# Refining a minibinder against UPF0237 protein CME06_16130

Target, from the FCB group (possibly one domain of the protein): MSHRVIITALGRNAPGIASGVTGALADVGADILDMSQTLLGDFFTMIIVADLSTATIDFGMVQEHLADRGVELGVRIVAQHEDVFRYMHRI

Starting binder, 77 residues: HSEKEKREKQKEQIKKRVERKGPKAGEAYKFDLRQFKKELKEVVEGKVKNEKYEKMYSKEEMKEMIELIEEILKALN

Predicted complex (target, then binder):
Amino acid sequence: MSHRVIITALGRNAPGIASGVTGALADVGADILDMSQTLLGDFFTMIIVADLSTATIDFGMVQEHLADRGVELGVRIVAQHEDVFRYMHRI
Amino acid sequence: HSEKEKREKQKEQIKKRVERKGPKAGEAYKFDLRQFKKELKEVVEGKVKNEKYEKMYSKEEMKEMIELIEEILKALN
């Protein structure tokens, strides 16, 4: 099973949101491989590719941590295993 | 007028950045957006209580986010 995950965030823009999201990933020992963010109106969205092989807690607990931190930030933060989507391009 | 143009440029920027992350990331992003839209609609319609969302957002903000998500999903097609 891949330890690669896709982190997605959407919420109201506010100072410190990007650092808050990346800090939540650091709290669980995740390694950020790539990230970008974009504003849309008064809201922002963010997409992160991360590796959880160094994570200190299991995936379900990572999800819960990110969601709880997201409430503090005003942002929905979700992690999904990259492997869930591995076969979406098959024709 | 000018807000509409800014929004279209922002949506194009989202599309480019999602595509750069590859197809798996793009599908994950769209899947999450569809799920979030569903969750927001259920709260707005009074079908489900969600204490986290009700603390984070007003009902008006949830409606705005539903519209935003629909615009993003359309741009990604």
């Amino acid at each position: 099973m891949s330890h690669r995950v896709i982190i997605t965030a959407l919420g109201r823009n506010a100072p410190g949101i990007a650092s808050g999201v990346t800090g939540a990933l650091a709290d669980v020992g995740a390694d950020i491989l790539d990230m970008s963010q974009t504003l849309l109106g008064d809201f922002f969205t963010m997409i992160i590719v991360a590796d959880l092989s160094t994570a200190t807690i299991d995936f379900g607990m990572v999800q819960e941590h990110l969601a709880d931190r997201g409430v503090e930030l005003g942002v929905r933060i979700v992690a999904q295993h990259e492997d869930v989507f591995r076969y979406m391009h098959r024709i | 007028h000018s807000e509409k143009e800014k929004r279209e440029k922002q949506k194009e920027q989202i599309k480019k950045r999602v595509e750069r992350k590859g197809p798996k990331a793009g599908e994950a992003y769209k899947f999450d957006l569809r799920q979030f839209k569903k969750e927001l609609k259920e709260v707005v319609e009074g079908k489900v209580k969600n204490e986290k969302y009700e603390k984070m957002y007003s009902k008006e903000e949830m409606k705005e986010m539903i519209e935003l998500i629909e615009e993003i999903l359309k741009a990604l097609n």

The binder's helices cover a site made mostly of strands. The target offers nonpolar side chains there (Ile6, Leu10, Leu40, Phe43, Ile47), mixed with threonines and the charged Arg12, Asp34 and Arg76, while a target helix adds Phe85.

All structures, and all verdicts on whether a replacement strengthens, weakens or maintains binding, come from computation rather than measurement.

## 1. F31Y and F36H

Q: What happens when two rings in binder helix 2 become more polar?

A: F31Y with F36H leaves predicted affinity about level. Binder Tyr31 still rests on target Phe85, and binder His36 on target Leu10 and Arg76, so the new rings appear to do the same job. Neither is kept.

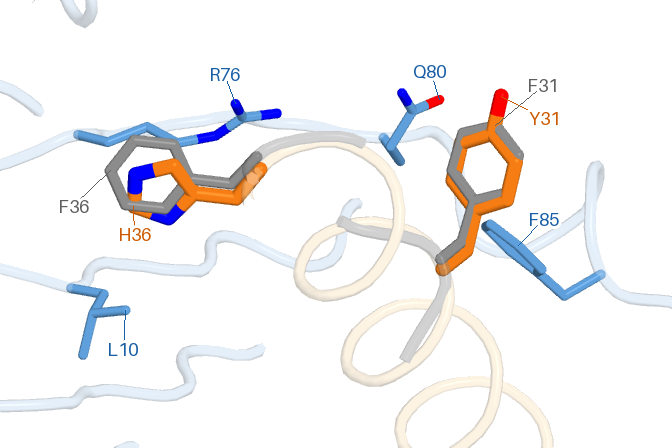
F31Y and F36H, with old side chains gray, new ones orange, and target Leu10, Arg76, Gln80 and Phe85 blue. Here and below, any dashes link polar atoms that lie close in one sampled model; the text counts only contacts that most of the models share.

## 2. Q10Y and E64Y

Q: How do tyrosines fare in binder helices 1 and 4?

A: Q10Y with E64Y is expected to make little difference and is set aside. Binder Tyr10 retains contact with target Leu39 and Leu40 but loses glutamine's hydrogen bond to the Gly41 backbone. Binder Tyr64 leaves target Phe43. New contacts elsewhere may compensate.

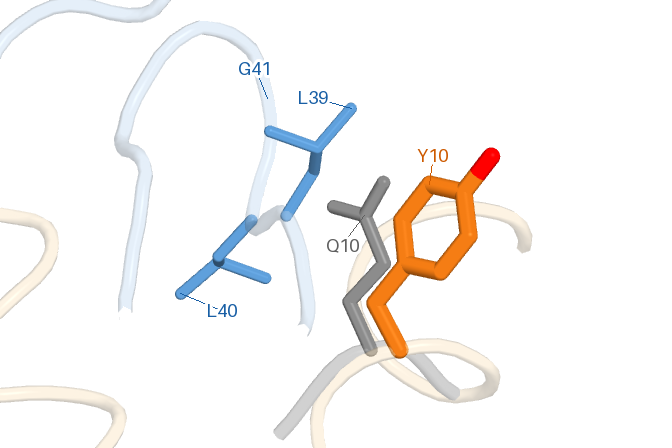
Q10Y beside target Leu39, Leu40 and Gly41.

## 3. K21L and M65L

Q: What do leucines do in those same helices?

A: With K21L and M65L, predicted binding holds steady, so the starting design stays. Binder Leu21 touches target Ile47 but cannot form lysine's salt bridge to target Asp34 or hydrogen bond to Ser36. Binder Leu65 reaches target Leu10 as well as Phe43, perhaps balancing the loss.

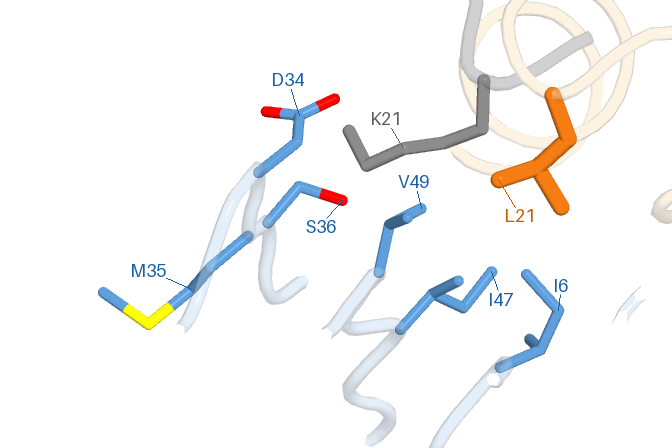
K21L near target Asp34, Met35, Ser36 and Ile47.

## 4. Y29Q and L68V

Q: What follows from smaller side chains in helices 2 and 4?

A: Y29Q with L68V is predicted to weaken binding. Binder Gln29 stays against target Thr8 and Ile47 without tyrosine's hydrogen bond to Thr45, and binder Val68 no longer reaches target Leu40. Poorer cover of nonpolar surface at either position could be responsible.

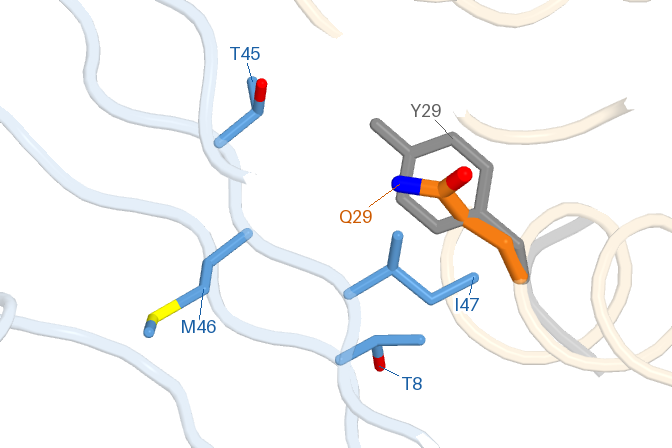
Y29Q with target Thr8, Thr45, Met46 and Ile47.

## 5. Q10L and I14K

Q: What if helix 1 takes a leucine and a lysine?

A: Predicted affinity is lower with Q10L and I14K. Binder Leu10 loses hold of target Leu39, Leu40 and Gly41. Binder Lys14 only grazes target Thr38, whereas isoleucine lies against Thr38, Leu40 and Thr45. A charge may suit that patch poorly, though neither replacement is tested alone.

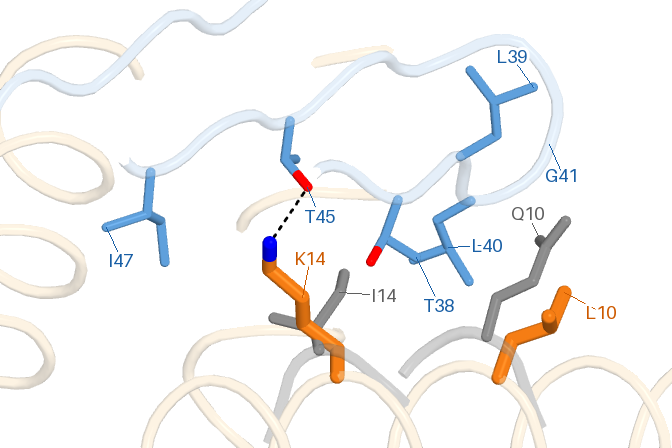
Q10L and I14K opposite target Thr38, Leu39, Leu40, Gly41 and Thr45.

## 6. A25V and A28G

Q: What if one helix 2 alanine grows and another shrinks?

A: A25V with A28G is expected to hurt binding greatly. Both positions lose contact with target Ile6, and binder Gly28 also gives up target Phe85 and a backbone hydrogen bond to Gln80. Valine and glycine favor helices less than alanine does, which may unsettle this segment.

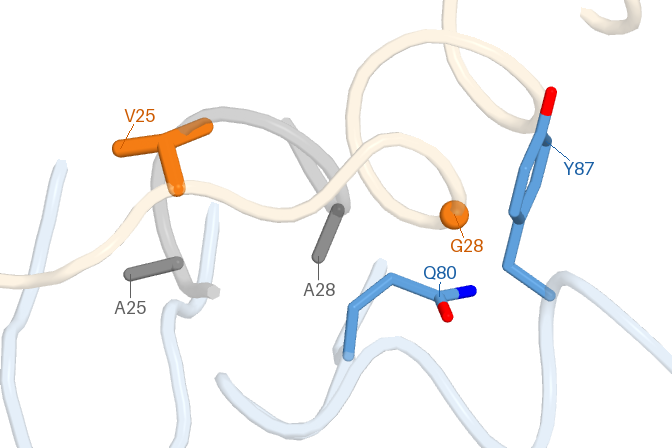
A25V and A28G with target Gln80 and Tyr87, the old binder overlaid on the new pose.

## 7. Y29I and E39D

Q: How does helix 2 respond to a branched residue and a shorter acid?

A: Y29I with E39D lowers predicted affinity. Binder Asp39 preserves the salt bridge to target Arg76. Binder Ile29 gains target Leu10 but cannot hydrogen-bond to Thr45, and binder Ala28 loses its backbone bond to target Gln80. Isoleucine's branching near the backbone may disturb how the helix sits.

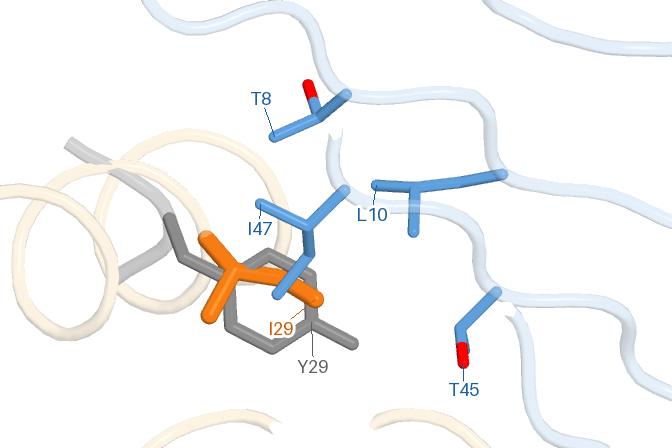
Y29I among target Thr8, Leu10, Thr45 and Ile47.

## 8. A28N and Y53L

Q: What comes of asparagine in helix 2 and leucine in helix 3?

A: A28N with Y53L is predicted to preserve binding but is not adopted. Binder Asn28 keeps only target Ile6, and binder Leu53 lacks tyrosine's hydrogen bond to target Arg76. New salt bridges, from binder Lys24 to target Asp83 and binder Glu64 to target Arg12, may make up the difference.

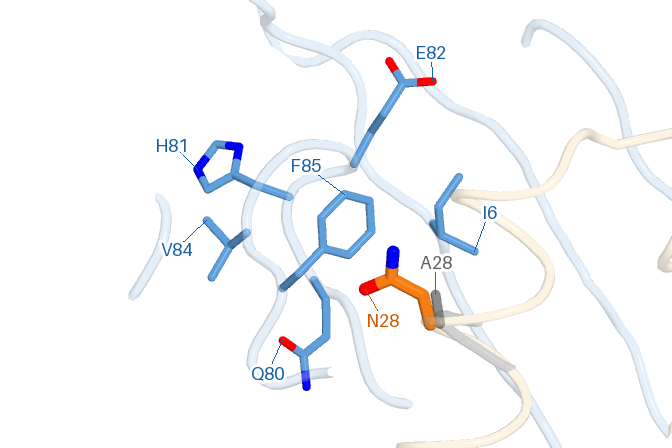
A28N near target Ile6, Gln80 and Phe85.

## 9. P23A and E27P

Q: What happens when proline moves further into helix 2?

A: Predicted affinity is far lower with P23A and E27P. Binder position 23 has no lasting target contact either way, while binder Pro27 trades target Phe85 and Met88 for His89. Proline lacks a backbone hydrogen-bond donor, so it plausibly distorts the helix more here than at its start.

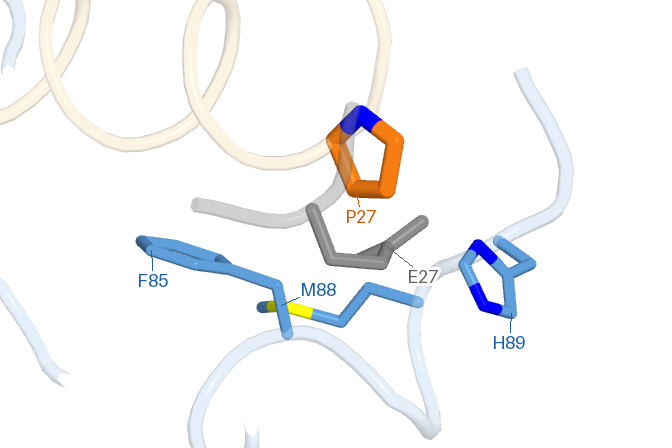
E27P beside target Phe85, Met88 and His89.

## 10. I14A and I72V

Q: What is the effect of trimming isoleucines in helices 1 and 4?

A: I14A with I72V leaves predicted binding much the same, and neither is retained. Binder Ala14 keeps target Thr38 but loses Leu40 and Thr45, while binder Val72 still meets target Leu40. Smaller nonpolar residues seem tolerable here.

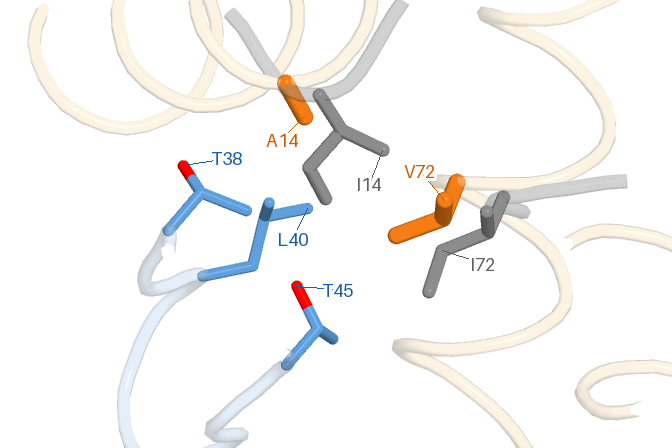
I14A and I72V with target Thr38, Leu40 and Thr45.

## 11. K11E and A28W

Q: How does a helix 1 charge reversal combine with a helix 2 tryptophan?

A: K11E with A28W is predicted to weaken binding sharply. Binder position 11 only brushes target Leu40, before and after. Binder Trp28 contacts target Ile6, Gln80 and Phe85 but loses the backbone hydrogen bond, and binder Lys24 and Phe31 come off target Phe85. The large ring may crowd out its neighbors.

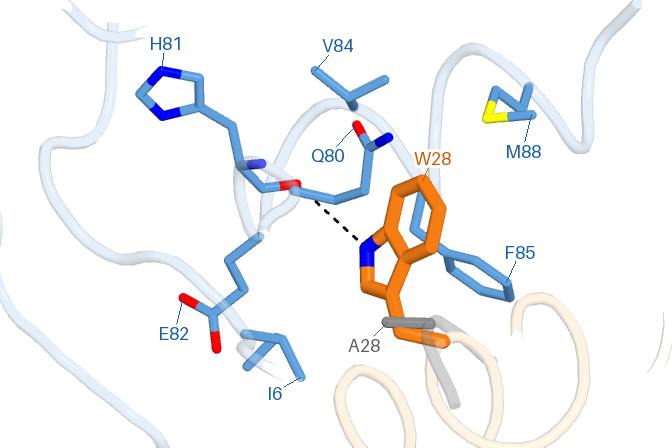
A28W among target Ile6, Gln80, Val84 and Phe85.

## 12. E27K and Y29L

Q: What do a charge reversal and a leucine do in helix 2?

A: E27K with Y29L is predicted to strengthen binding, giving the best design so far and the base for further replacements. Binder Lys27 keeps target Phe85 but leaves Met88. Binder Leu29 keeps target Thr8 but loses Ile47 and the Thr45 hydrogen bond, so that bond appears dispensable.

These losses do not explain the gain. Binder Asp32 and Leu33 now reach target Leu10, suggesting a better-seated helix, but neither replacement can take sole credit.

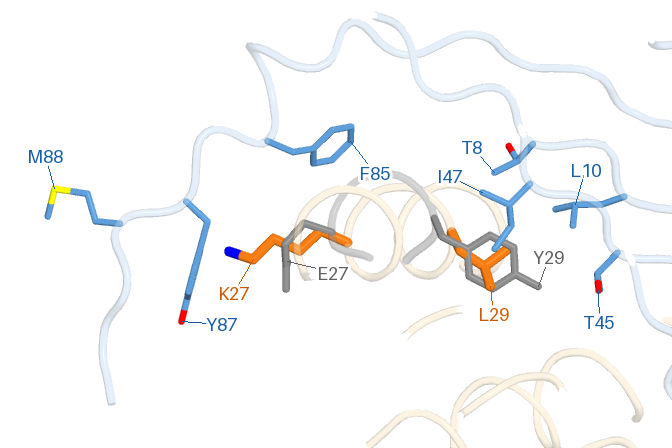
E27K and Y29L with target Thr8, Leu10, Thr45, Ile47, Phe85 and Met88.

## 13. K21L and A28Y

Q: How does leucine in helix 1 pair with tyrosine in helix 2?

A: K21L with A28Y is expected to hurt binding. Binder Leu21 again forfeits the polar links to target Asp34 and Ser36. Binder Tyr28 hydrogen-bonds to the backbone of target His81 and Glu82, but the Gln80 bond disappears and binder Lys27 leaves target Phe85. As with tryptophan, bulk may be the problem.

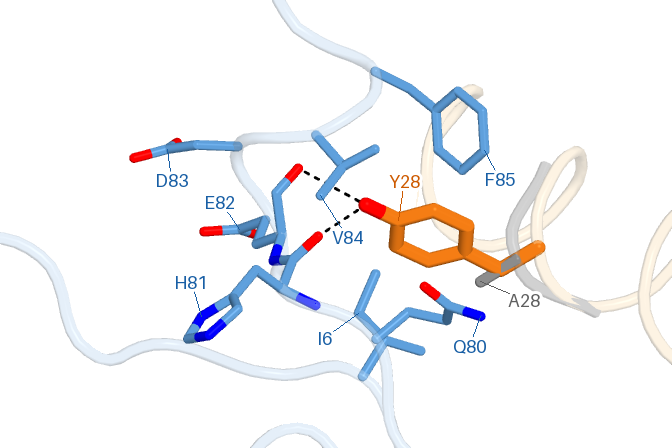
A28Y near target Ile6, Gln80, His81, Glu82 and Phe85.

## 14. Q10E and I14V

Q: What do an acid and a valine change in helix 1?

A: Predicted affinity is essentially unchanged by Q10E with I14V, so the best design so far stands. Binder Glu10 loses target Leu39 but holds Leu40 and the Gly41 backbone bond. Binder Val14 touches target Thr38 as isoleucine does.

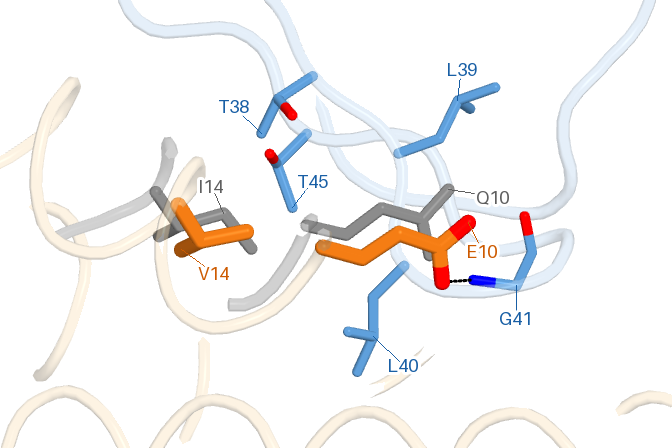
Q10E and I14V beside target Thr38, Leu39, Leu40 and Gly41.

## 15. E71P and I72F

Q: What if helix 4 receives a proline and a phenylalanine?

A: E71P with I72F greatly lowers predicted affinity. Binder Pro71 still touches target Leu40, and binder Phe72 adds target Thr38 and Thr45. However, binder Arg7 loses target Leu40, and binder Gln10 loses target Leu39 and Gly41. Proline may bend helix 4, or the ring may displace helix 1.

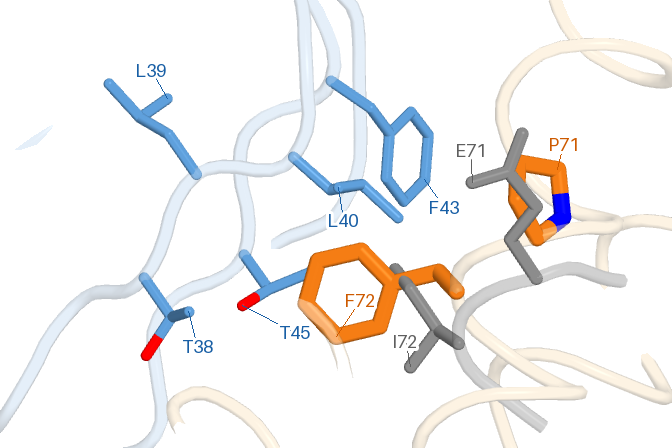
E71P and I72F with target Thr38, Leu40, Phe43 and Thr45.

## 16. K27M and D32T

Q: What happens when helix 2 loses two charges?

A: K27M with D32T is expected to be roughly neutral and is not carried forward. Binder Thr32 keeps the hydrogen bond to target Thr8 but loses Val78 and the Arg76 salt bridge. Binder Met27 extends from target Phe85 to Met88 and His89, possibly offsetting this.

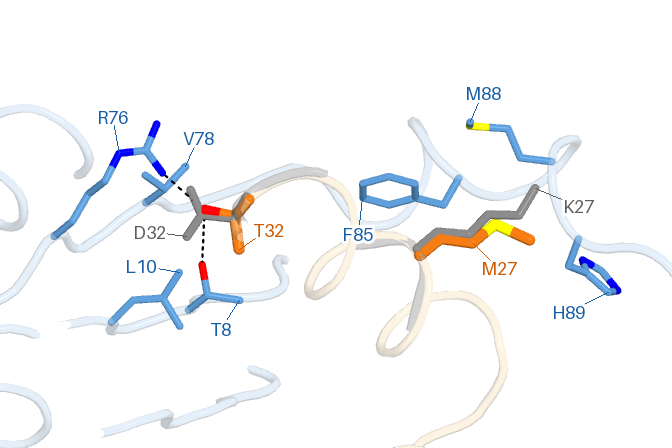
K27M and D32T with target Thr8, Arg76, Val78, Phe85, Met88 and His89.

## 17. Y53W and I72S

Q: How do tryptophan in helix 3 and serine in helix 4 fare?

A: Y53W with I72S is predicted to weaken binding. Binder Trp53 leans on target Arg76 instead of hydrogen-bonding to it. Binder Ser72 scarcely reaches target Leu40 and Phe43, and probably covers this greasy patch less well than isoleucine.

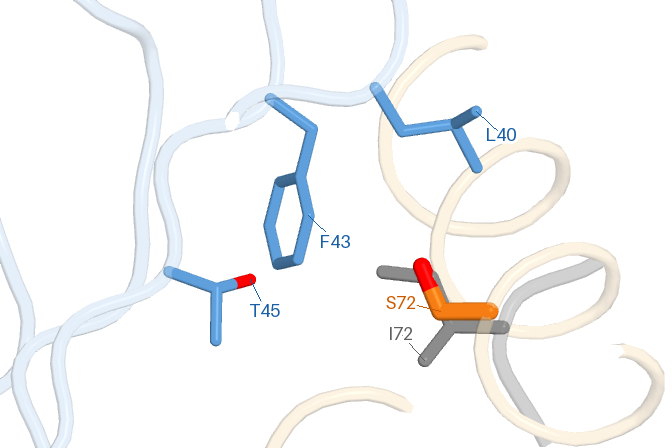
I72S near target Leu40, Phe43 and Thr45.

## 18. Q10E and K21L

Q: What happens when these two helix 1 replacements are combined?

A: Predicted affinity is higher with Q10E and K21L, and both are kept. Binder Glu10 holds target Leu40 and Gly41 while releasing Leu39. Binder Leu21 lies against target Asp34 and Ile47, and binder Arg20 takes over the salt bridge to target Asp34, adding a hydrogen bond to the Met35 backbone.

This handover, unseen in the earlier K21L variants, may explain the gain. Neither replacement raises predicted affinity in its other pairings, so context seems to matter.

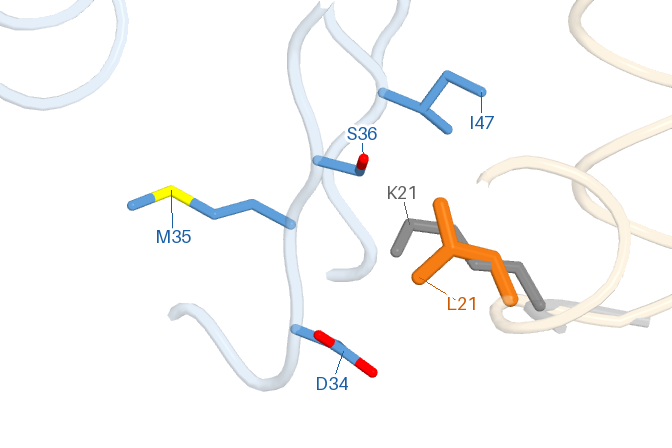
K21L beside target Asp34, Met35, Ser36 and Ile47.

## The resulting design

Variant 18 is the best overall. It carries Q10E, K21L, E27K and Y29L, its interface is confidently modelled, and its predicted binding is far stronger than the starting design's.

Final sequence: HSEKEKREKEKEQIKKRVERLGPKAGKALKFDLRQFKKELKEVVEGKVKNEKYEKMYSKEEMKEMIELIEEILKALN

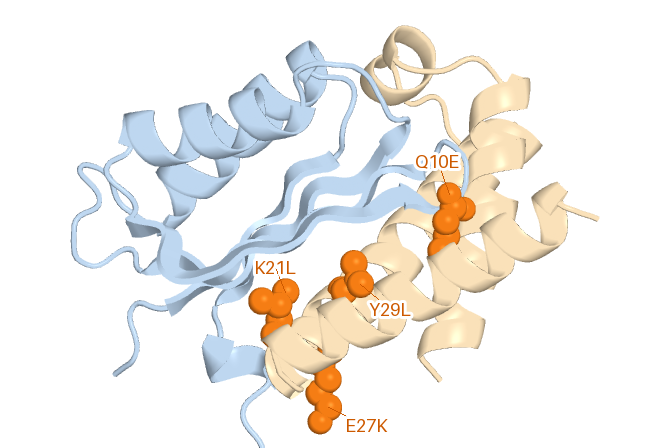
The final complex, with the target pale blue, the binder pale orange, and the Q10E, K21L, E27K and Y29L side chains as orange spheres.

## What this target wants

The predictions favor an intact binder helix 2, with small Ala28 against target Ile6 and Phe85, Lys27 beside target Phe85, and Leu29 over target Thr8 and Ile47. Binder Leu33 and Phe36 cover target Leu10, while nonpolar binder residues 65, 68, 69 and 72 cover the patch formed by target Phe43 and Leu40.

Polar partners complete the favored interface. Binder Glu10 bonds to target Gly41, binder Asp32 and Glu39 pair with target Arg76, and binder Glu61 pairs with target Arg12. Leucine at binder position 21 looks best when binder Arg20 engages target Asp34.

Because replacements come in pairs, individual blame is uncertain. Still, the predictions argue against proline at binder positions 27 and 71, glycine or large rings at 28, valine at 25, glutamine or isoleucine at 29, lysine at 14, and serine or phenylalanine at 72.